# Designing a minibinder for a SecDF P1 head subdomain

How does a protein grip a surface made largely of small side chains, prolines and backbone? Such a site offers few charges to pair with, so a binder must find nonpolar surface to cover and suitable partners for the polar groups it buries. Here the site belongs to a SecDF P1 head subdomain domain-containing protein from Micrococcales, and the binder is an 83-residue miniprotein.

Target sequence: MNTRFGVRSGALFAGVLLLTGCTSAAGGDTPSSVKPLEFRLVTSSVDGACDARALTSHDPGTACNMAGTITYELGESLGAVTPTSVTSPTGQGSANSVVLELSTADTSTLGTVSGGAVGKKLAILLDGRVLSAPLVAAPITAGPLTLAFASASEAEQTAAALKGTETP

Starting binder: QNVPEQLLIQVIFPKGDRTFRIDIFAFYYENRREMIVFVIIWDENGRLIKEFERTERNVGPEEQKEFILRVIYEAIEFLERYQ

In silico complex, binder last:
Amino acid sequence: MNTRFGVRSGALFAGVLLLTGCTSAAGGDTPSSVKPLEFRLVTSSVDGACDARALTSHDPGTACNMAGTITYELGESLGAVTPTSVTSPTGQGSANSVVLELSTADTSTLGTVSGGAVGKKLAILLDGRVLSAPLVAAPITAGPLTLAFASASEAEQTAAALKGTETP
Amino acid sequence: QNVPEQLLIQVIFPKGDRTFRIDIFAFYYENRREMIVFVIIWDENGRLIKEFERTERNVGPEEQKEFILRVIYEAIEFLERYQ
Repeated sequence: MNTRFGVRSGALFAGVLLLTGCTSAAGGDTPSSVKPLEFRLVTSSVDGACDARALTSHDPGTACNMAGTITYELGESLGAVTPTSVTSPTGQGSANSVVLELSTADTSTLGTVSGGAVGKKLAILLDGRVLSAPLVAAPITAGPLTLAFASASEAEQTAAALKGTETP
Repeated sequence: QNVPEQLLIQVIFPKGDRTFRIDIFAFYYENRREMIVFVIIWDENGRLIKEFERTERNVGPEEQKEFILRVIYEAIEFLERYQ
């Protein structure tokens, strides 16, 4: 069979322009998706000002933490999960955490990635920058995934960034 | 340095025909010798059962594991009494 697969670059401009009025779909222009989280092993880190660009490929590379105060050397991408919902702390508890609901498939991905990271620092990245890089003591096999932070402000900023409501 | 060392532990705790998950997040601030441990407990359906934090001061690097273990035991004791 001599079927050559032609490369077709189609810019599908499916511009569905929803004008004002009663034409809005259910939910309208609400944010529709939470941003994905990527996982990588930390090979080394150095405290201090960081000017690395955000990672844009799956290859090993250098990345800053969100605050630009740590430089990480990271392995290749181990995979990614896209939370189905994000809950930030809003009550009187002192929980400095963000709770991420995951699909069954992404829970399985987390289990595989974290299982391979036991005894190592696992960097968790948003938009190519490191949110946190905890040492993993055992596989994380069940959701929801909780990210904990040193302060409530960090947790709130992270939740907003995941929902796409925080400016960079 | 105000950047803490961080450790993540997940413990699966079976009790009768139920299964609980204990998520532990430890933050160690070497410069002020302080450790903060957050604990979140979930049931088998992902329902939040309990969360709490514990702080200990004057913790050297060698005492970190002992403090974390005491906090884990506290969570297990809670679950052993939990309806």

At the start, the binder's first strand pairs with the backbone of target L135 and A137, while its second and third strands lay aromatic side chains against the target. However plausible they seem, all structures and binding effects here are computed, not measured. Each mutant is made from, and compared with, the best design so far, called the incumbent.

## I to M at position 9

Would you keep or drop the mutant with I to M at position 9?

Result: Keep it; predicted binding improves greatly, and it becomes the incumbent. On the binder's first strand, I9 touches target A137, whereas M9 reaches A138 too. The longer, flexible side chain probably fits this alanine pair better. Other contacts also rearrange: binder L7 moves from target L135 to A137, and binder Q6 and R21 lose hydrogen bonds to target A148 and P144, respectively.

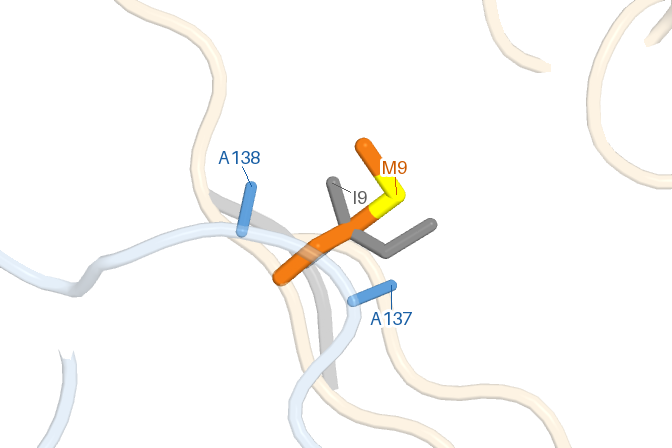
I to M at position 9 beside target A137 and A138, with the old side chain gray, the new one orange and target residues blue. These views use one predicted model apiece and draw its polar contacts as dashes; some don't hold up in repeat predictions, and the text doesn't count them.

## E to M at position 77

Does the mutant with E to M at position 77 retain, exceed or fall short of the incumbent's predicted binding?

Result: It is predicted to retain it, and the incumbent stays. Neither side chain at this helix position makes a lasting target contact, which may be why removing the charge matters little.

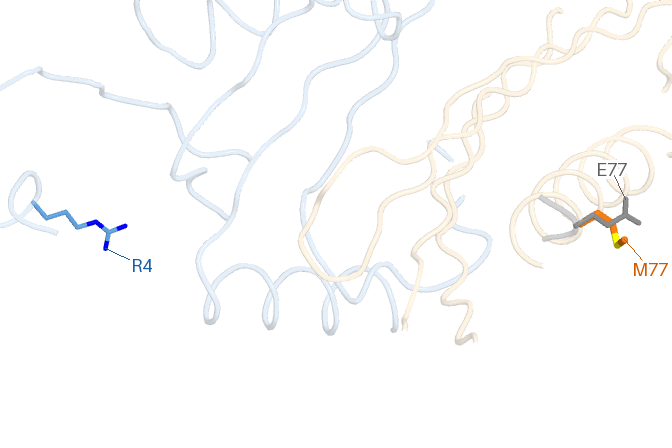
E to M at position 77, with target R4.

## E to D at position 80

Can you tell whether E to D at position 80 makes the modelled binder hold on less or more avidly?

Result: About equally avidly in the model, so the mutation is left behind. Neither acid engages the target steadily from the helix. Elsewhere, binder E51 gains a contact with target G93, without evident benefit.

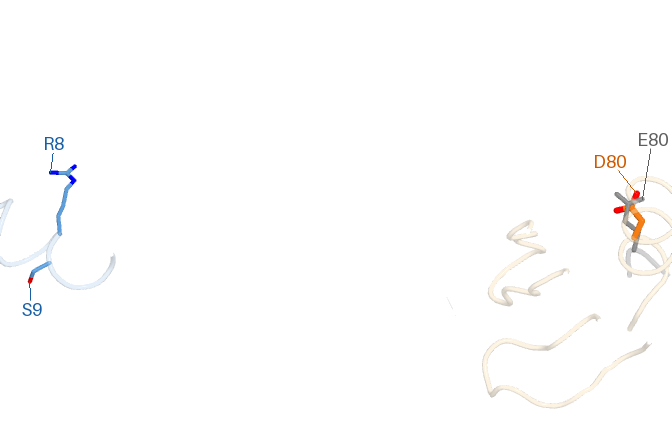
E to D at position 80, with target R8 and S9.

## M to A at position 9

Is the mutant with M to A at position 9 expected to bind more tightly than the incumbent?

Result: No; predicted binding is weaker, and M9 stays. Alanine still touches target A137 but no longer reaches A138, and the binder shifts. A lone methyl group seems too short to cover this stretch of loop.

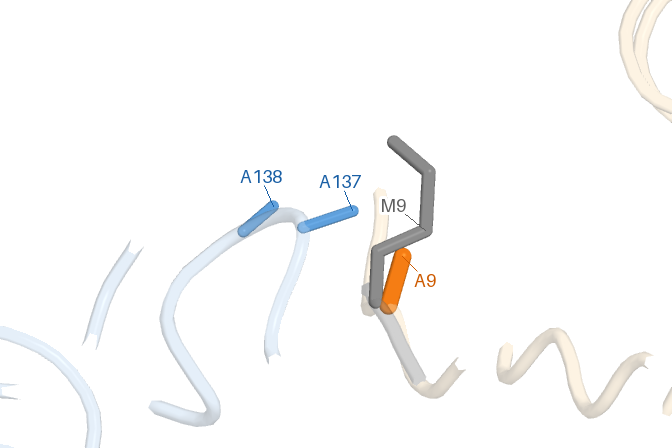
M to A at position 9, with target A137 and A138.

## G to H at position 46 and E to H at position 66

Statement: G to H at position 46, together with E to H at position 66, would impair recognition of the target. True?

Result: Not true; predicted recognition improves, and both mutations are carried forward. In a binder loop, G46 only grazes target P144, while H46 rests against it and hydrogen-bonds to the backbone of target G143. Helix position 66 has no steady contact before or after. The loop is the likelier source of the gain, but neither mutation is tested alone.

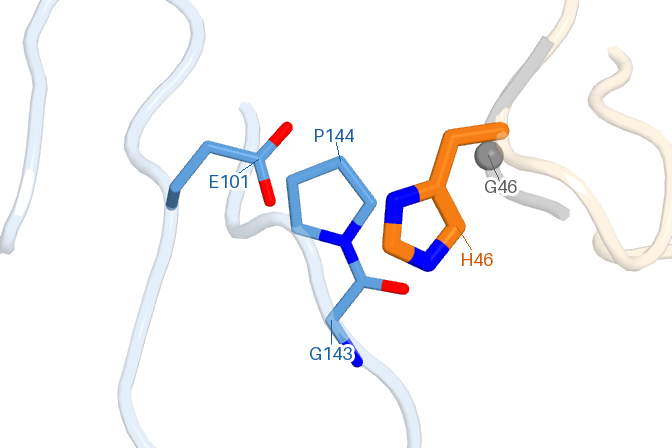
G to H at position 46, with target E101, G143 and P144.

## V to A at position 3 and M to E at position 9

Would you keep or drop a mutant combining V to A at position 3 with M to E at position 9?

Result: Drop it; predicted binding suffers badly. Binder loop position 3 loses its contact with target I70. Binder E9 trades packing against target A137 and A138 for a salt bridge with target K121, and the binder sits differently. The charge pair apparently cannot replace the lost nonpolar contacts, though the blame cannot be divided between the mutations.

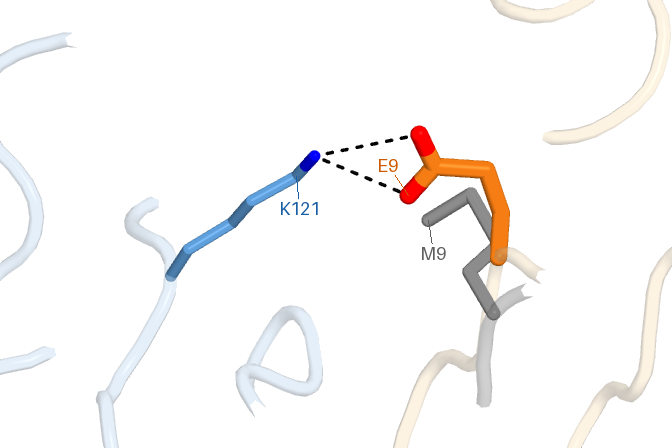
M to E at position 9, with target K121 and the old binder laid onto the new pose.

## H to N at position 46

With H to N at position 46, does computed binding match, exceed or fall short of the incumbent's?

Result: Computed binding roughly matches it, and H46 stays. Asparagine keeps the contact with target P144 but loses the hydrogen bond to target G143, which suggests that this bond is dispensable.

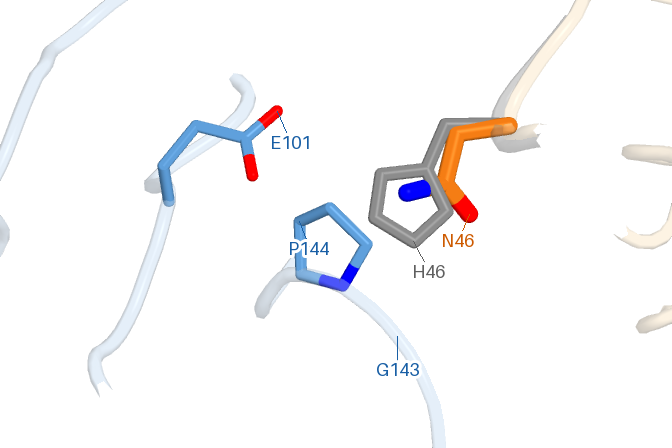
H to N at position 46, with target E101, G143 and P144.

## P to I at position 4

Would you expect the mutant with P to I at position 4 to bind less or more avidly?

Result: Less avidly, by prediction, so P4 stays. Neither residue holds the target directly, but neighbouring binder V3 loses touch with target I70. Proline restricts the backbone and may keep this loop in place for that contact.

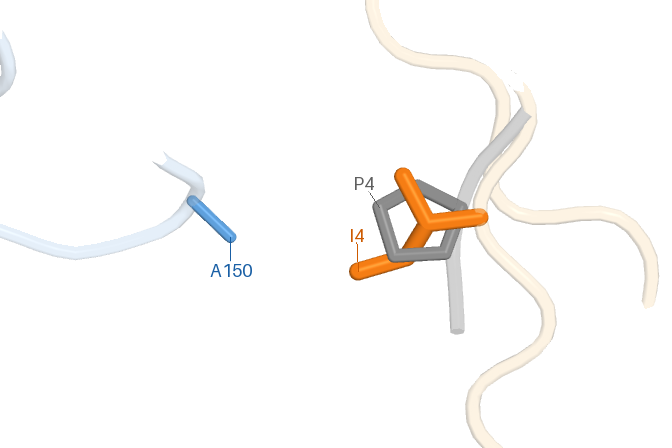
P to I at position 4, with target A150 and the old binder laid onto the new pose.

## Q to Y at position 6

Does Q to Y at position 6 give tighter predicted binding?

Result: No; predicted binding is much weaker, and Q6 stays. On the first strand, both residues lie against target P134 and pair with the backbone of target L135. Tyrosine even adds a hydrogen bond to the backbone of target A148, so the contacts alone do not explain the loss. The binder shifts, perhaps to accommodate the bulky ring.

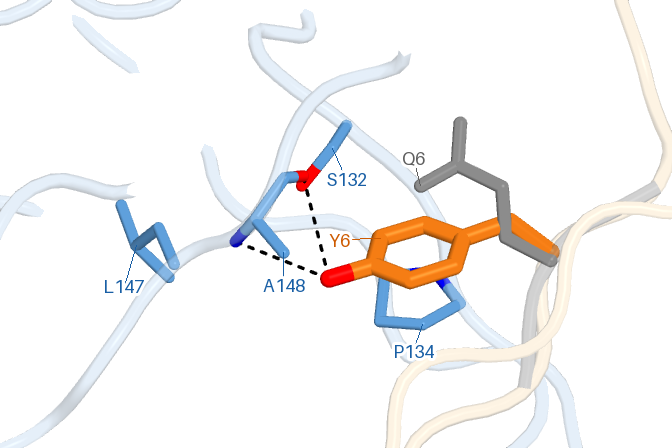
Q to Y at position 6, with target S132, P134, L147 and A148.

## F to M at position 27

Statement: F to M at position 27 would impair recognition of the target. True?

Result: True; modelled recognition is impaired, and F27 stays. Both side chains reach target A148 and F149 from the second strand, but a flat, rigid ring may fit them better. Binder H46 and E51 also lose packing against target P144 and S94, respectively, and new contacts from binder Q6, Q10 and F38 apparently fail to compensate.

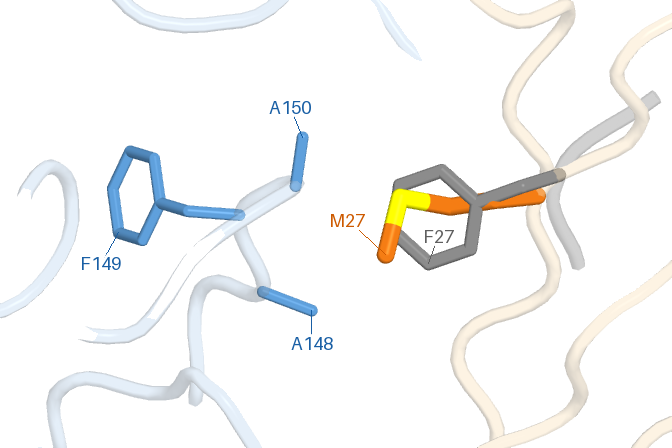
F to M at position 27, with target A148, F149 and A150.

## L to I at position 8

Is the mutant with L to I at position 8 one to keep or to drop?

Result: Keep it; computed binding improves, making it the incumbent. Isoleucine preserves the first strand's backbone bonds to target L135 and A137 and its contacts with target P134 and I140, and adds target V136. Branching nearer the backbone suits a strand and probably fills this nonpolar patch more closely.

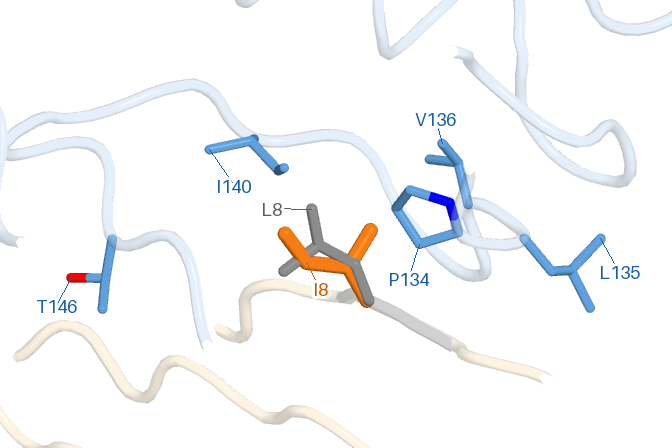
L to I at position 8, with target P134, L135, V136, I140 and T146.

## Q to D at position 6 and I to N at position 40

Does the mutant with Q to D at position 6 and I to N at position 40 retain, exceed or fall short of the incumbent's predicted binding?

Result: It is predicted to fall far short and is discarded. Binder position 6 loses both its packing against target P134 and its backbone pairing with target L135. On the third strand, I40 brushes target S97 and T146, whereas N40 makes no lasting contact. The binder adopts a different pose, and either mutation, or both, could be responsible.

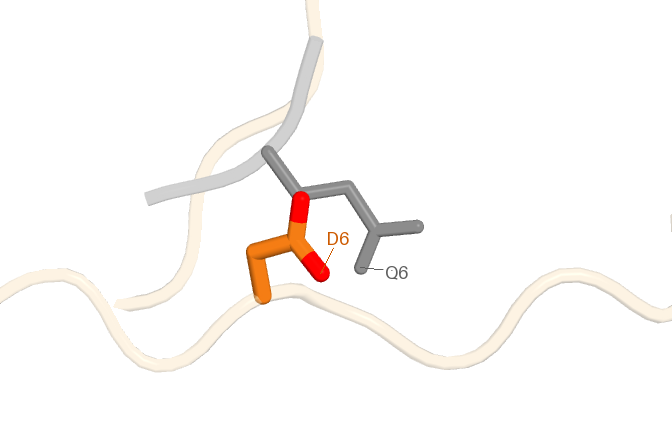
Q to D at position 6, with the old binder laid onto the new pose.

## M to F at position 9

Can you say whether M to F at position 9 makes predicted binding less or more avid?

Result: Far less avid in the prediction, so M9 stays. Phenylalanine still touches target A137 and A138, and binder L7 regains target L135, so lost contacts are not the explanation. A broad, rigid ring may be unable to settle as methionine does.

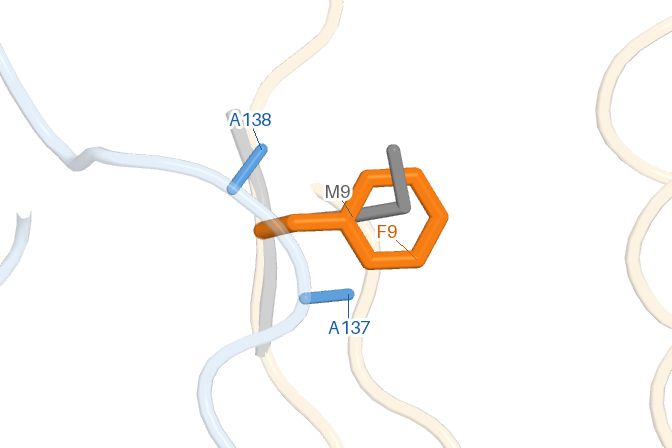
M to F at position 9, with target A137 and A138.

## L to T at position 48

Is the mutant with L to T at position 48 predicted to hold the target more tightly?

Result: No; predicted binding is essentially unchanged, and the incumbent stands. Binder L48 only skims target Q92 from a loop, and T48 has no steady contact, so there seems to be little to lose.

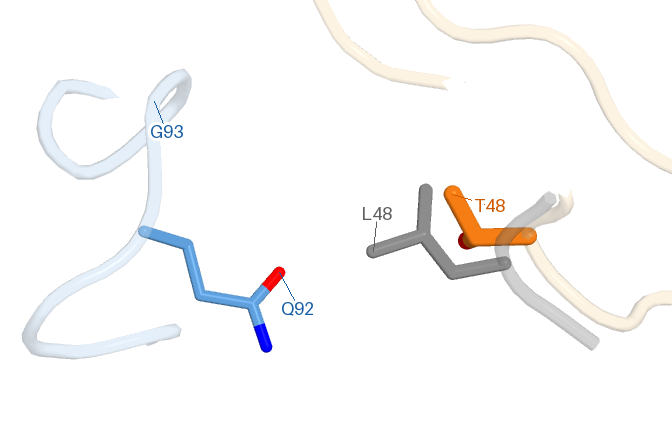
L to T at position 48, with target Q92 and G93.

## E to N at position 51

Statement: E to N at position 51 would impair recognition of the target. True?

Result: Not true; predicted recognition holds steady, and E51 stays. On the fourth strand, asparagine still touches target G93 but gives up packing and hydrogen bonding with target S94. Binder H46 also loses a hydrogen bond to target E101. These bonds may be worth little because water can replace them.

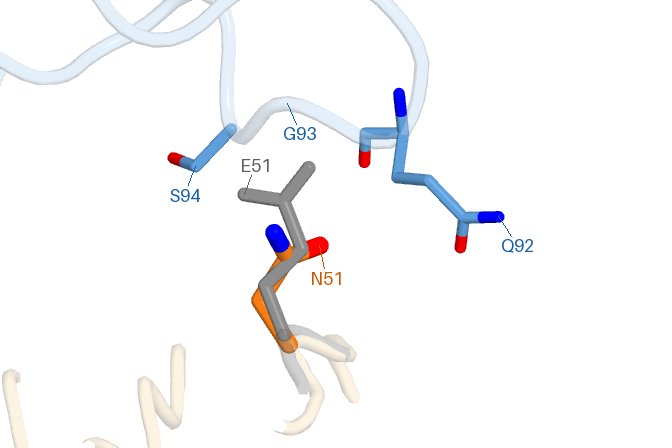
E to N at position 51, with target Q92, G93 and S94.

## R to Q at position 21

Would you keep or drop the mutant with R to Q at position 21?

Result: Keep it; predicted binding improves, and it becomes the incumbent. On the second strand, R21 touches target A142 and hydrogen-bonds to the backbone of target G143. Q21 keeps that packing but bonds to the backbone of target A142 and P144 instead. Binder Q10 gains contacts with target T141 and A142, and binder H46 settles against target E101. The shorter, neutral amide may let this region fit more snugly.

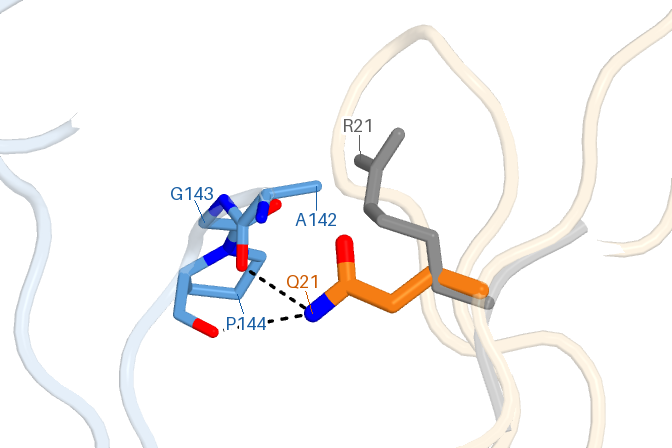
R to Q at position 21, with target A142, G143 and P144.

## What this target wants from a binder

The best design overall carries L to I at position 8, I to M at position 9, R to Q at position 21, G to H at position 46 and E to H at position 66. Its predicted binding is far better than the starting binder's, and its interface is modelled with confidence.

Final binder: QNVPEQLIMQVIFPKGDRTFQIDIFAFYYENRREMIVFVIIWDENHRLIKEFERTERNVGPEEQKHFILRVIYEAIEFLERYQ

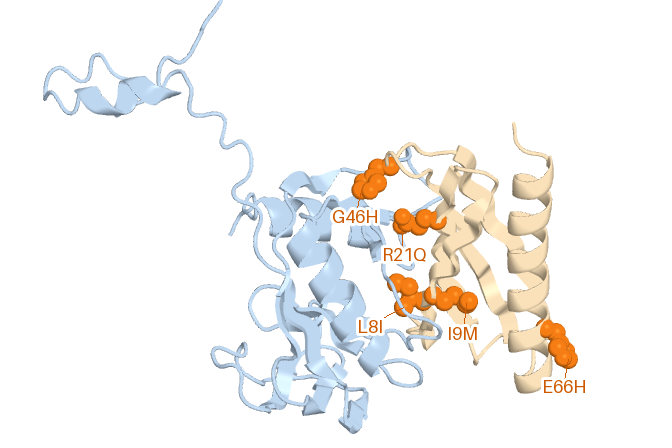
The final complex, with the target pale blue, the binder pale orange and side chains that differ from the start as orange spheres.

The predictions favor a first strand paired with the backbone of target L135 and A137. It carries glutamine at position 6, isoleucine at 8 against target P134, V136 and I140, and flexible methionine at 9 across target A137 and A138. They also favor a neutral amide at binder position 21, histidine or asparagine at 46 against target P144, and an aromatic ring at 27 against target A148 and F149. Binder F25 and W42 add packing, though neither is varied.

The predictions argue against alanine, isoleucine or phenylalanine at binder position 9, tyrosine at 6, and trading the proline at 4 for isoleucine. Acids at 6 and 9 are suspect, but appear only alongside other mutations. Positions 48, 51, 77 and 80 tolerate the substitutions tried. At this site, side-chain shape appears to matter more to predicted binding than simply adding hydrogen bonds.